User: The target is Ribonuclease III from Methanomicrobium.

Target sequence: MDRIELESIDNRSLEYFQKKIGYNFSDESLLLRALIRHAYGKENNLPKEDYMDAYATLGDAVIDVVVIMHIMQRGEHEKGIISIKKSDLVNMTRLRNLAELLGLQNYVFWGKGEKQQHIWTSGRVLAECIEAVSGAIFLDGGISAVEEFLTYVGFFCKKNL

Starting minibinder sequence: PSPRERRITAAADRLVGRAEELKKAPPSEETKRRLQELQADIAEVPEVADDEDFNRLFDADQIAIRLLAAMQ

The two are predicted to dock like this:
Amino acid sequence: MDRIELESIDNRSLEYFQKKIGYNFSDESLLLRALIRHAYGKENNLPKEDYMDAYATLGDAVIDVVVIMHIMQRGEHEKGIISIKKSDLVNMTRLRNLAELLGLQNYVFWGKGEKQQHIWTSGRVLAECIEAVSGAIFLDGGISAVEEFLTYVGFFCKKNL
Amino acid sequence: PSPRERRITAAADRLVGRAEELKKAPPSEETKRRLQELQADIAEVPEVADDEDFNRLFDADQIAIRLLAAMQ
């Protein structure tokens, strides 16, 4: 499959989602890939570069970079304190809560078994999905784009998560 | 307007109405569930050509986001 056959996918859902996260992709195929679960990709014979898996790994690293930069910009330079503050901001619970707030489960392309089991209701699944979206934003617009996204959605405000 | 466009406008009217009703509902697990169902139903609305209908659906979704955030 060369390019994802986007004409069969509801462009309206992607437009809504981009507006919800405050970031408009230059290459929307990056967002689409970030929303494709491994199981969905396998069932539809998509190549591995079209699934969220690598994007989630990338996003995990990128979120750490942005959060550490945020902490440093606010005057913290002590290694141990940075590590504590980073762990307070970046954890499965907060990432999962952000994904739930955005209704991310409604935009992800789930495998058949995953959808039947409502796999997004527990575990790390939604946290992984928001990591994949963050990875896609990084590939499209770099570190500053991810910082804009996390700021826009209220990630740095504990009151909202 | 086409029959499809009229169905979409009618769906937007219902979804906006549900969002406005939920603004008045007390915080609860039931209200949280209803807000999440509203978000799911909004996401399933097919391609909307009319800018006014799009903005109304987006505004309804933003109401749900703000109410859900207040419950976290």

Model: All structures and binding effects discussed here are computed predictions, not measurements.

User: What does A69R in the binder do to the strength of the complex?

Model: It greatly strengthens the predicted complex, and this variant becomes the current lead. A69, in helix 3, touches only target L101. Arginine keeps that contact, reaches target N160 and hydrogen-bonds to the backbone of target V153. The longer reach probably helps, even though binder I65 loses contact with target K20.

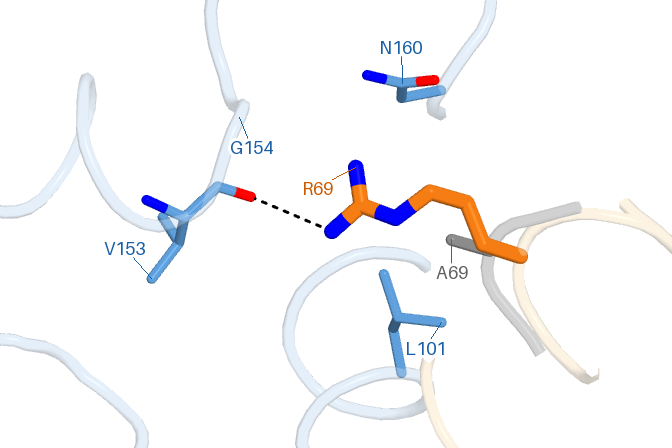
A69R beside target L101, V153, G154 and N160, with the old side chain gray, the new one orange and target residues blue. Each close-up shows one of several predicted models, with close polar atoms joined by dashes; the text follows the consensus of the predictions, so the two can differ.

User: Is binding preserved, improved, or reduced following F58E?

Model: Predicted binding is reduced, so F58 stays. Its ring, on helix 3, lies against target Y16, K19 and K20. Glutamate forms a salt bridge with K19 but leaves the other two. New contacts elsewhere with target R12 apparently cannot make up for the ring's broad packing.

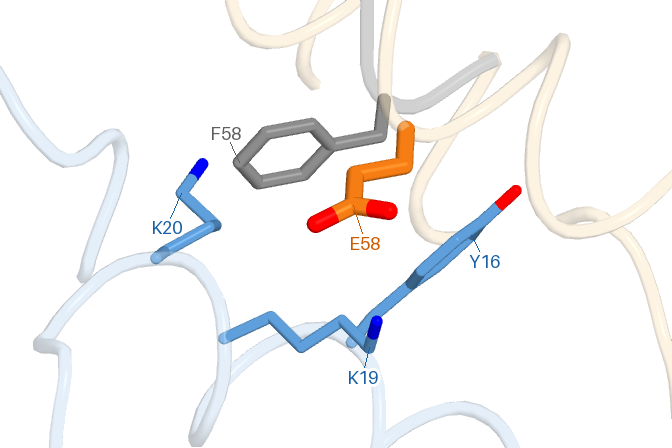
F58E with target Y16, K19 and K20.

User: Is F54M an upgrade?

Model: Yes, a large predicted upgrade, and it joins A69R in the current lead. F54 in helix 3 rests against target E15, Y16 and K19, while methionine keeps only E15 and K19. A flexible side chain may fit here more easily than a rigid ring, but the contacts alone do not explain the gain.

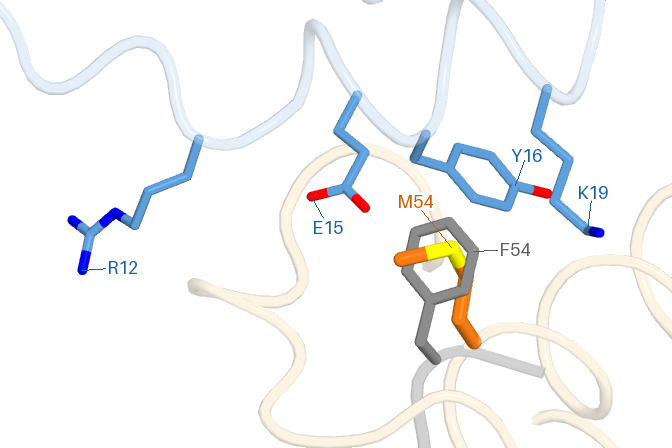
F54M with target R12, E15, Y16 and K19.

User: Is E47K likely to make the binder stickier toward the target?

Model: No, predicted binding is about the same, and E47 stays. This helix 2 glutamate has no consistent partner, whereas lysine touches target S13. Binder A49, D51 and M54 pick up target R12, and M54 loses target K19, with no clear net benefit.

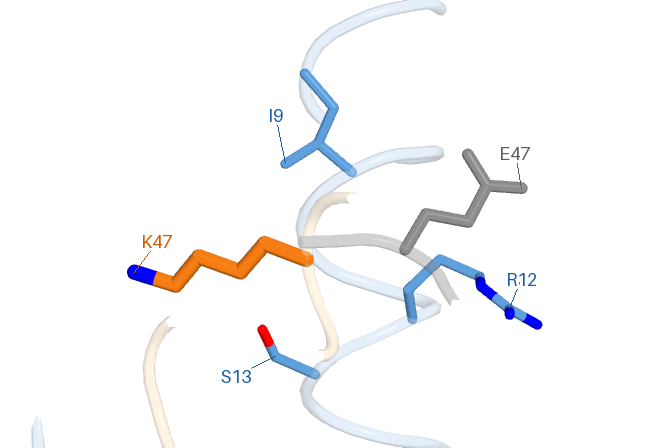
E47K with target I9, R12 and S13.

User: How does Q72Y affect the strength of the complex?

Model: Nothing notable is predicted, so the current lead stands. The binder's terminal residue trades contact with target L101 for packing against target N97 and L161 and a hydrogen bond to target E100. Binder K32 and R69 also gain polar contacts, while M54 loses target K19. A longer list of contacts need not mean a better design.

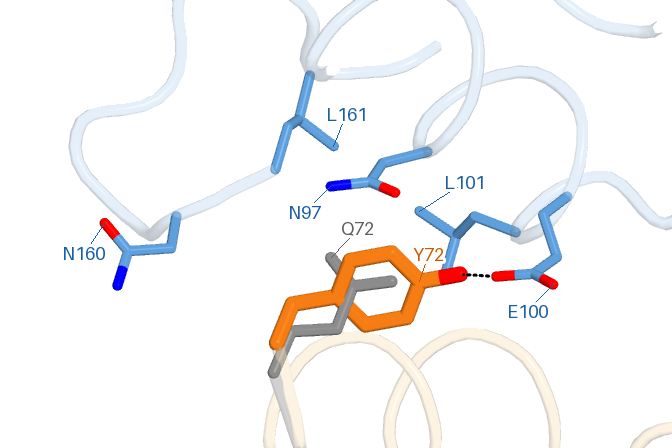
Q72Y with target N97, E100, L101, N160 and L161.

User: Does L57E preserve, improve, or reduce binding?

Model: It sharply reduces predicted binding and is dropped. L57, in helix 3, hydrogen-bonds through its backbone to target Y16. The variant has no reliable bound arrangement, so its contacts are unknown. Glutamate has the same backbone, which suggests the trouble is placing a charge where a nonpolar side chain fits.

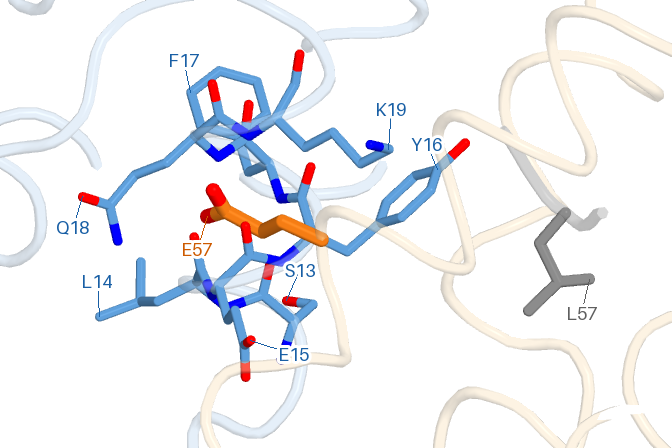
L57E laid onto the earlier design's pose, with target S13 through K19.

User: Would D61W be an upgrade?

Model: No, it is a severe predicted downgrade. D61, in helix 3, nestles against target Y16 and K20, with a hydrogen bond to the first and a salt bridge to the second. With tryptophan, the binder cannot be placed with confidence. Lost charge and added bulk could both contribute, and D61 stays.

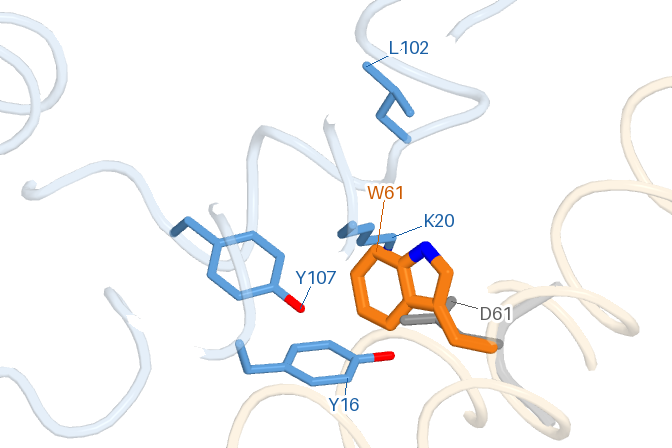
D61W laid onto the earlier design's pose, with target Y16, K20, L102 and Y107.

User: Should I42L make the binder stickier?

Model: No, it is expected to be far less sticky, so I42 stays. This helix 2 isoleucine sits against target Y16, which leucine only grazes. Binder M54 also shifts from target E15 and K19 onto Y16. The two side chains are the same size, so the position of the branch seems to matter.

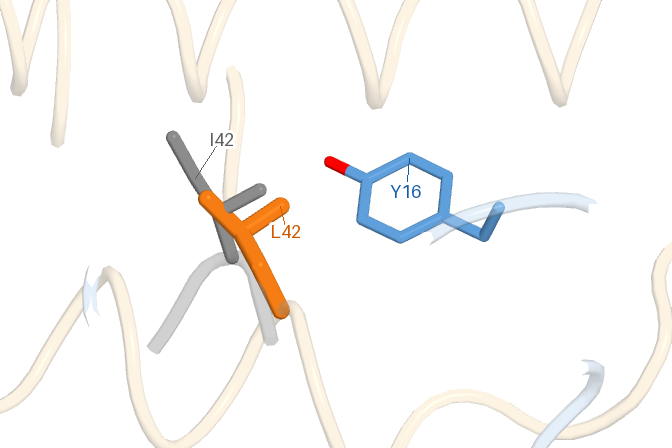
I42L with target Y16.

User: What does E47D do to the complex's strength?

Model: Nothing notable in the prediction, and E47 is kept. Glutamate has no lasting contact, while the shorter aspartate lies near the like charge of target E15. Any repulsion seems minor, consistent with this position also tolerating lysine.

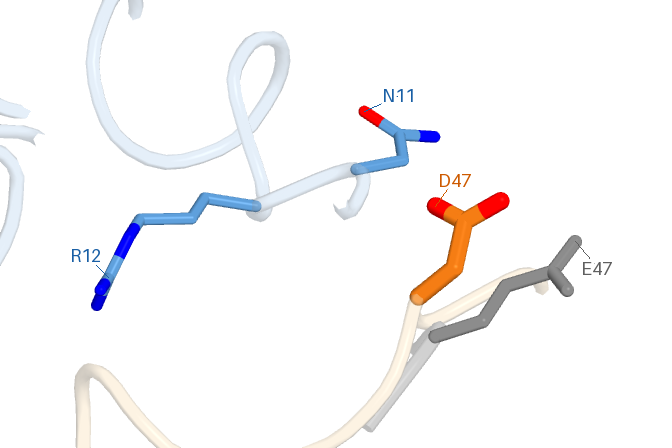
E47D with target N11 and R12.

User: After D61Q, is binding preserved, improved, or reduced?

Model: Predicted binding is greatly reduced, and the current lead is unchanged. No trustworthy pose emerges to compare with aspartate's hold on target Y16 and K20. Glutamine is polar and much smaller than tryptophan, yet also fares badly. Both replacements remove the charge and lengthen the side chain, so either feature could matter.

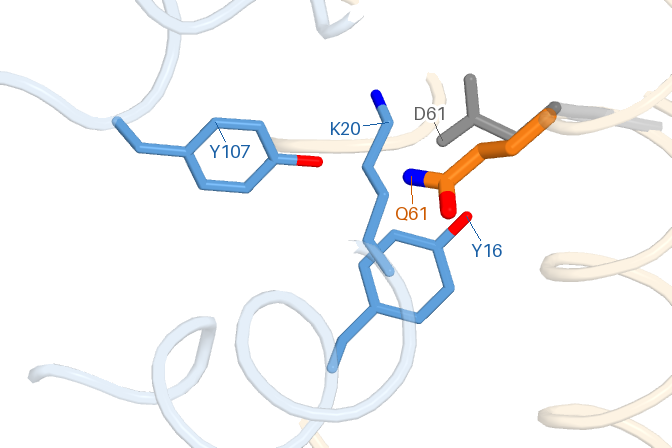
D61Q laid onto the earlier design's pose, with target Y16, K20 and Y107.

User: Does R4M count as an upgrade?

Model: No, it is a predicted downgrade, so R4 stays. Neither residue makes a stable target contact from this spot in helix 1. Binder M54 loses target K19, but that also happens in variants that rank level with the current lead, so the contacts leave this result unexplained.

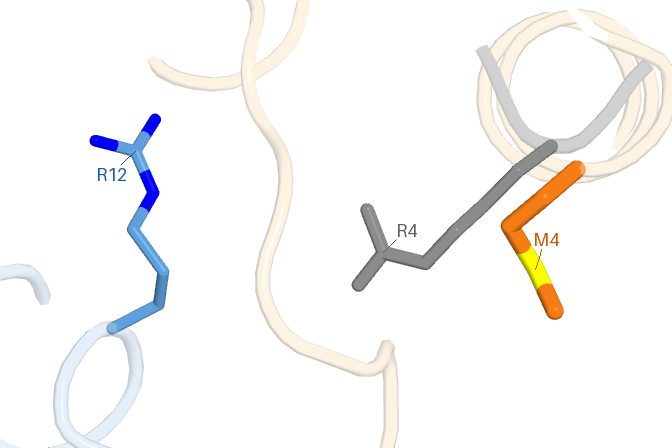
R4M with target R12.

User: Is P46A likely to give a stickier binder?

Model: Yes, it is predicted to be stickier, and the current lead now carries A69R, F54M and P46A. Proline in helix 2 has no steady partner, whereas alanine packs against target Y16. Target R12 gains a hydrogen bond with the backbone of binder A49 and a salt bridge with binder D51. In exchange, D51 nears the like charge of target E15, M54 loses target K19, and F58 loses target K20. Removing proline may let the helix settle against Y16.

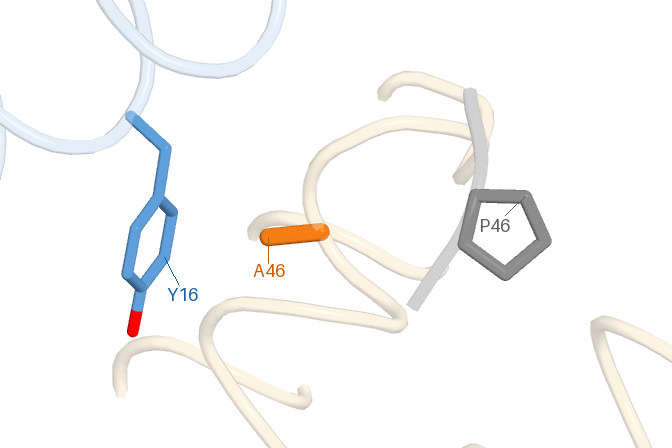
P46A with target Y16, the old binder laid onto the new pose.

User: What does D61W do to the strength of this new complex?

Model: It again weakens the predicted complex severely and is discarded. D61 still bonds to target Y16 and K20 in the current lead, and tryptophan again leaves the pose uncertain. P46A does not appear to make this site more forgiving.

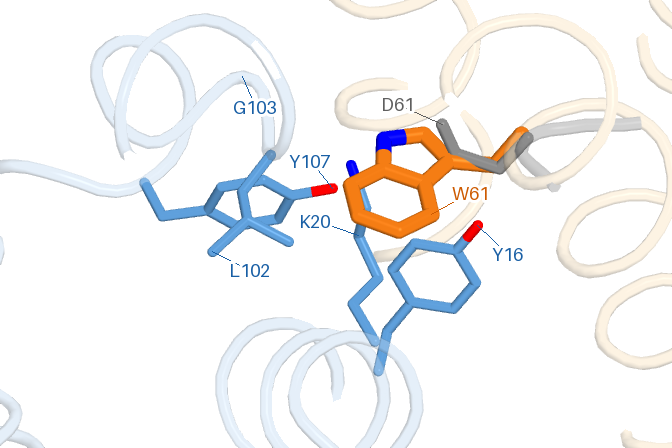
D61W laid onto the earlier design's pose, with target Y16, K20, L102, G103 and Y107.

User: Is binding preserved, improved, or reduced with A70G?

Model: Predicted binding is preserved, and A70 stays. This helix 3 alanine only brushes target N160, and glycine makes no regular contact, so the methyl group probably contributes little to the interface.

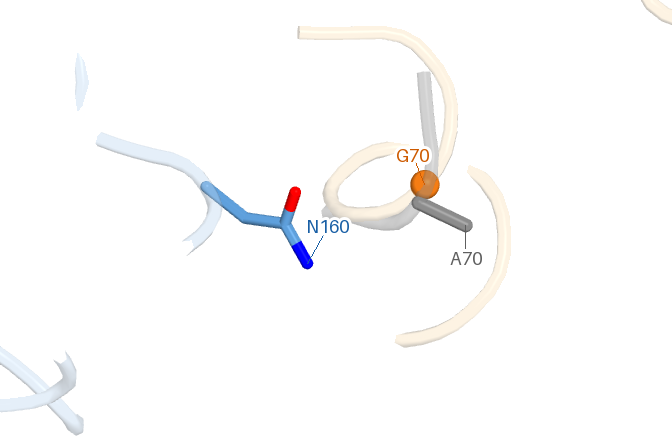
A70G with target N160.

User: Is R69Q an upgrade?

Model: No, more of a predicted sidegrade, so R69 remains. In the current lead, arginine touches target L101 and N160, and the residue hydrogen-bonds with target G154 and N160. Glutamine keeps only L101, and binder Q72 also loses N160. Those extra contacts therefore look dispensable. The earlier gain over alanine may owe more to a longer side chain covering L101 than to arginine's charge.

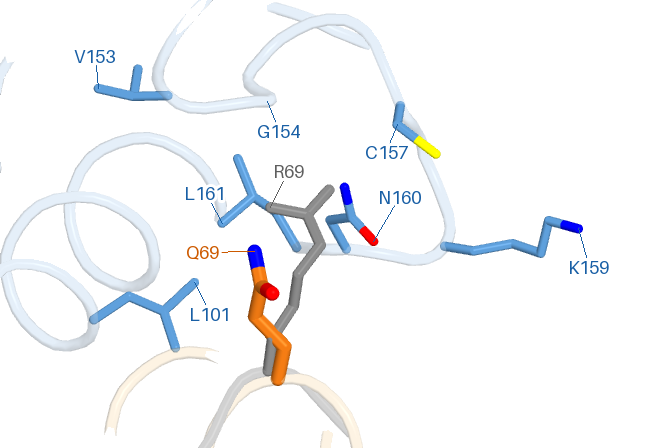
R69Q with target L101, V153, G154, C157, K159, N160 and L161.

User: Would Q39R make the binder stickier?

Model: No, the prediction is far less sticky, and Q39 is retained. From helix 2, glutamine hydrogen-bonds to the backbone of target L101. The arginine variant has no dependable pose. Arginine can also donate hydrogen bonds, but it may be too long, or its charge unwelcome, at this site.

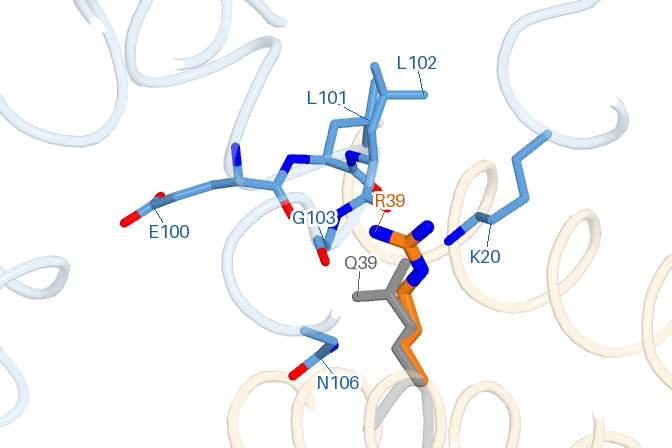
Q39R laid onto the earlier design's pose, with target K20, E100, L101, L102, G103 and N106.

User: How does F58K change the strength of the complex?

Model: It greatly weakens the modelled complex, so F58 stays. Lysine keeps target K19 and hydrogen-bonds to target Y152, but gives up the ring's contact with target Y16. Binder L57 gains packing against Y16 while D61 loses it, and binder N55 and Q72 lose target K19 and N160, respectively. Both charged replacements at 58 lose Y16 and rank lower, which suggests that the ring's packing matters.

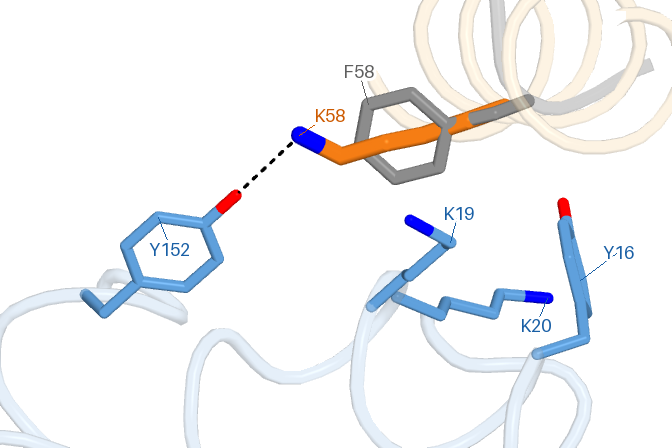
F58K with target Y16, K19, K20 and Y152.

User: Does L68K leave binding preserved, improved, or reduced?

Model: Preserved, by prediction, and the current lead keeps L68. This helix 3 leucine hardly reaches target L101. Lysine lies against it and forms a salt bridge with target E100 and a hydrogen bond to its backbone, while binder Q36 also bonds to E100. The cost of taking these polar groups out of water may cancel the benefit.

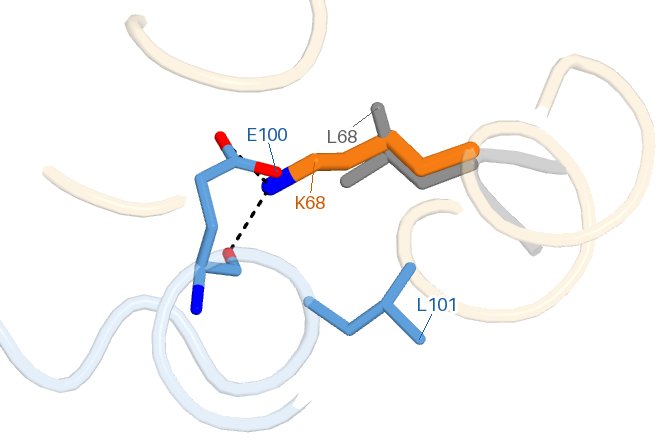
L68K with target E100 and L101.

User: Is A49W an upgrade?

Model: No, it is a large predicted downgrade, and A49 stays. This loop position keeps its backbone hydrogen bond to target R12, and tryptophan adds contact with target Y16. However, binder D51 and M54 lose R12, M54 moves to target K19, and binder R4 approaches R12's like charge. The bulky ring may disrupt the arrangement around it.

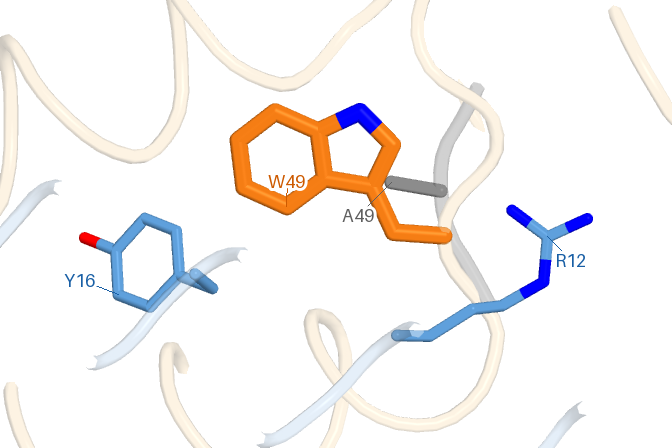
A49W with target R12 and Y16.

User: Which design ranks best overall?

Model: The variant with P46A, F54M and A69R. It ranks far above the start in predicted binding, and its interface is modelled with confidence.

Its sequence is: PSPRERRITAAADRLVGRAEELKKAPPSEETKRRLQELQADIAEVAEVADDEDMNRLFDADQIAIRLLRAMQ

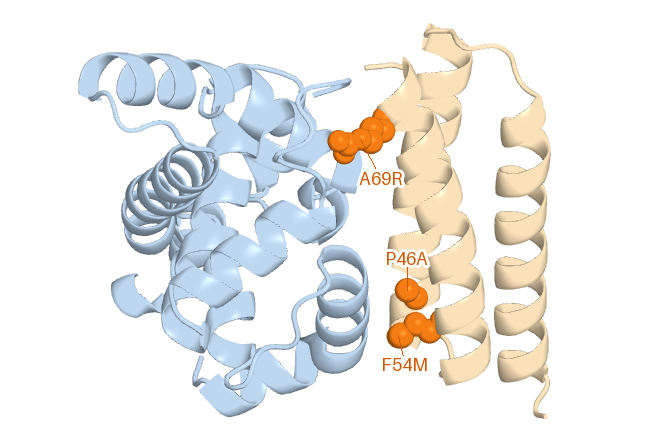
The whole final complex, with the target pale blue, the binder pale orange and the side chains from P46A, F54M and A69R as orange spheres.

User: What does this target want from a binder?

Model: The predictions favor closely fitted nonpolar packing around target Y16, supplied by isoleucine at binder position 42, alanine at 46, methionine at 54 and phenylalanine at 58, with leucine kept at 57. They also favor two polar anchors: the short, acidic D61 against target Y16 and K20, and Q39 at the backbone of target L101. At binder position 69, a longer side chain against L101 is favored, with arginine and glutamine about equal.

The predictions argue against charge at binder positions 57 and 58, leucine at 42, arginine at 39, a bulky ring at 49, and larger, neutral residues at 61. They also prefer R4 to methionine, for unclear reasons. Binder positions 47, 68, 70 and 72 tolerate the replacements tried, but added contacts there bring no clear predicted gain.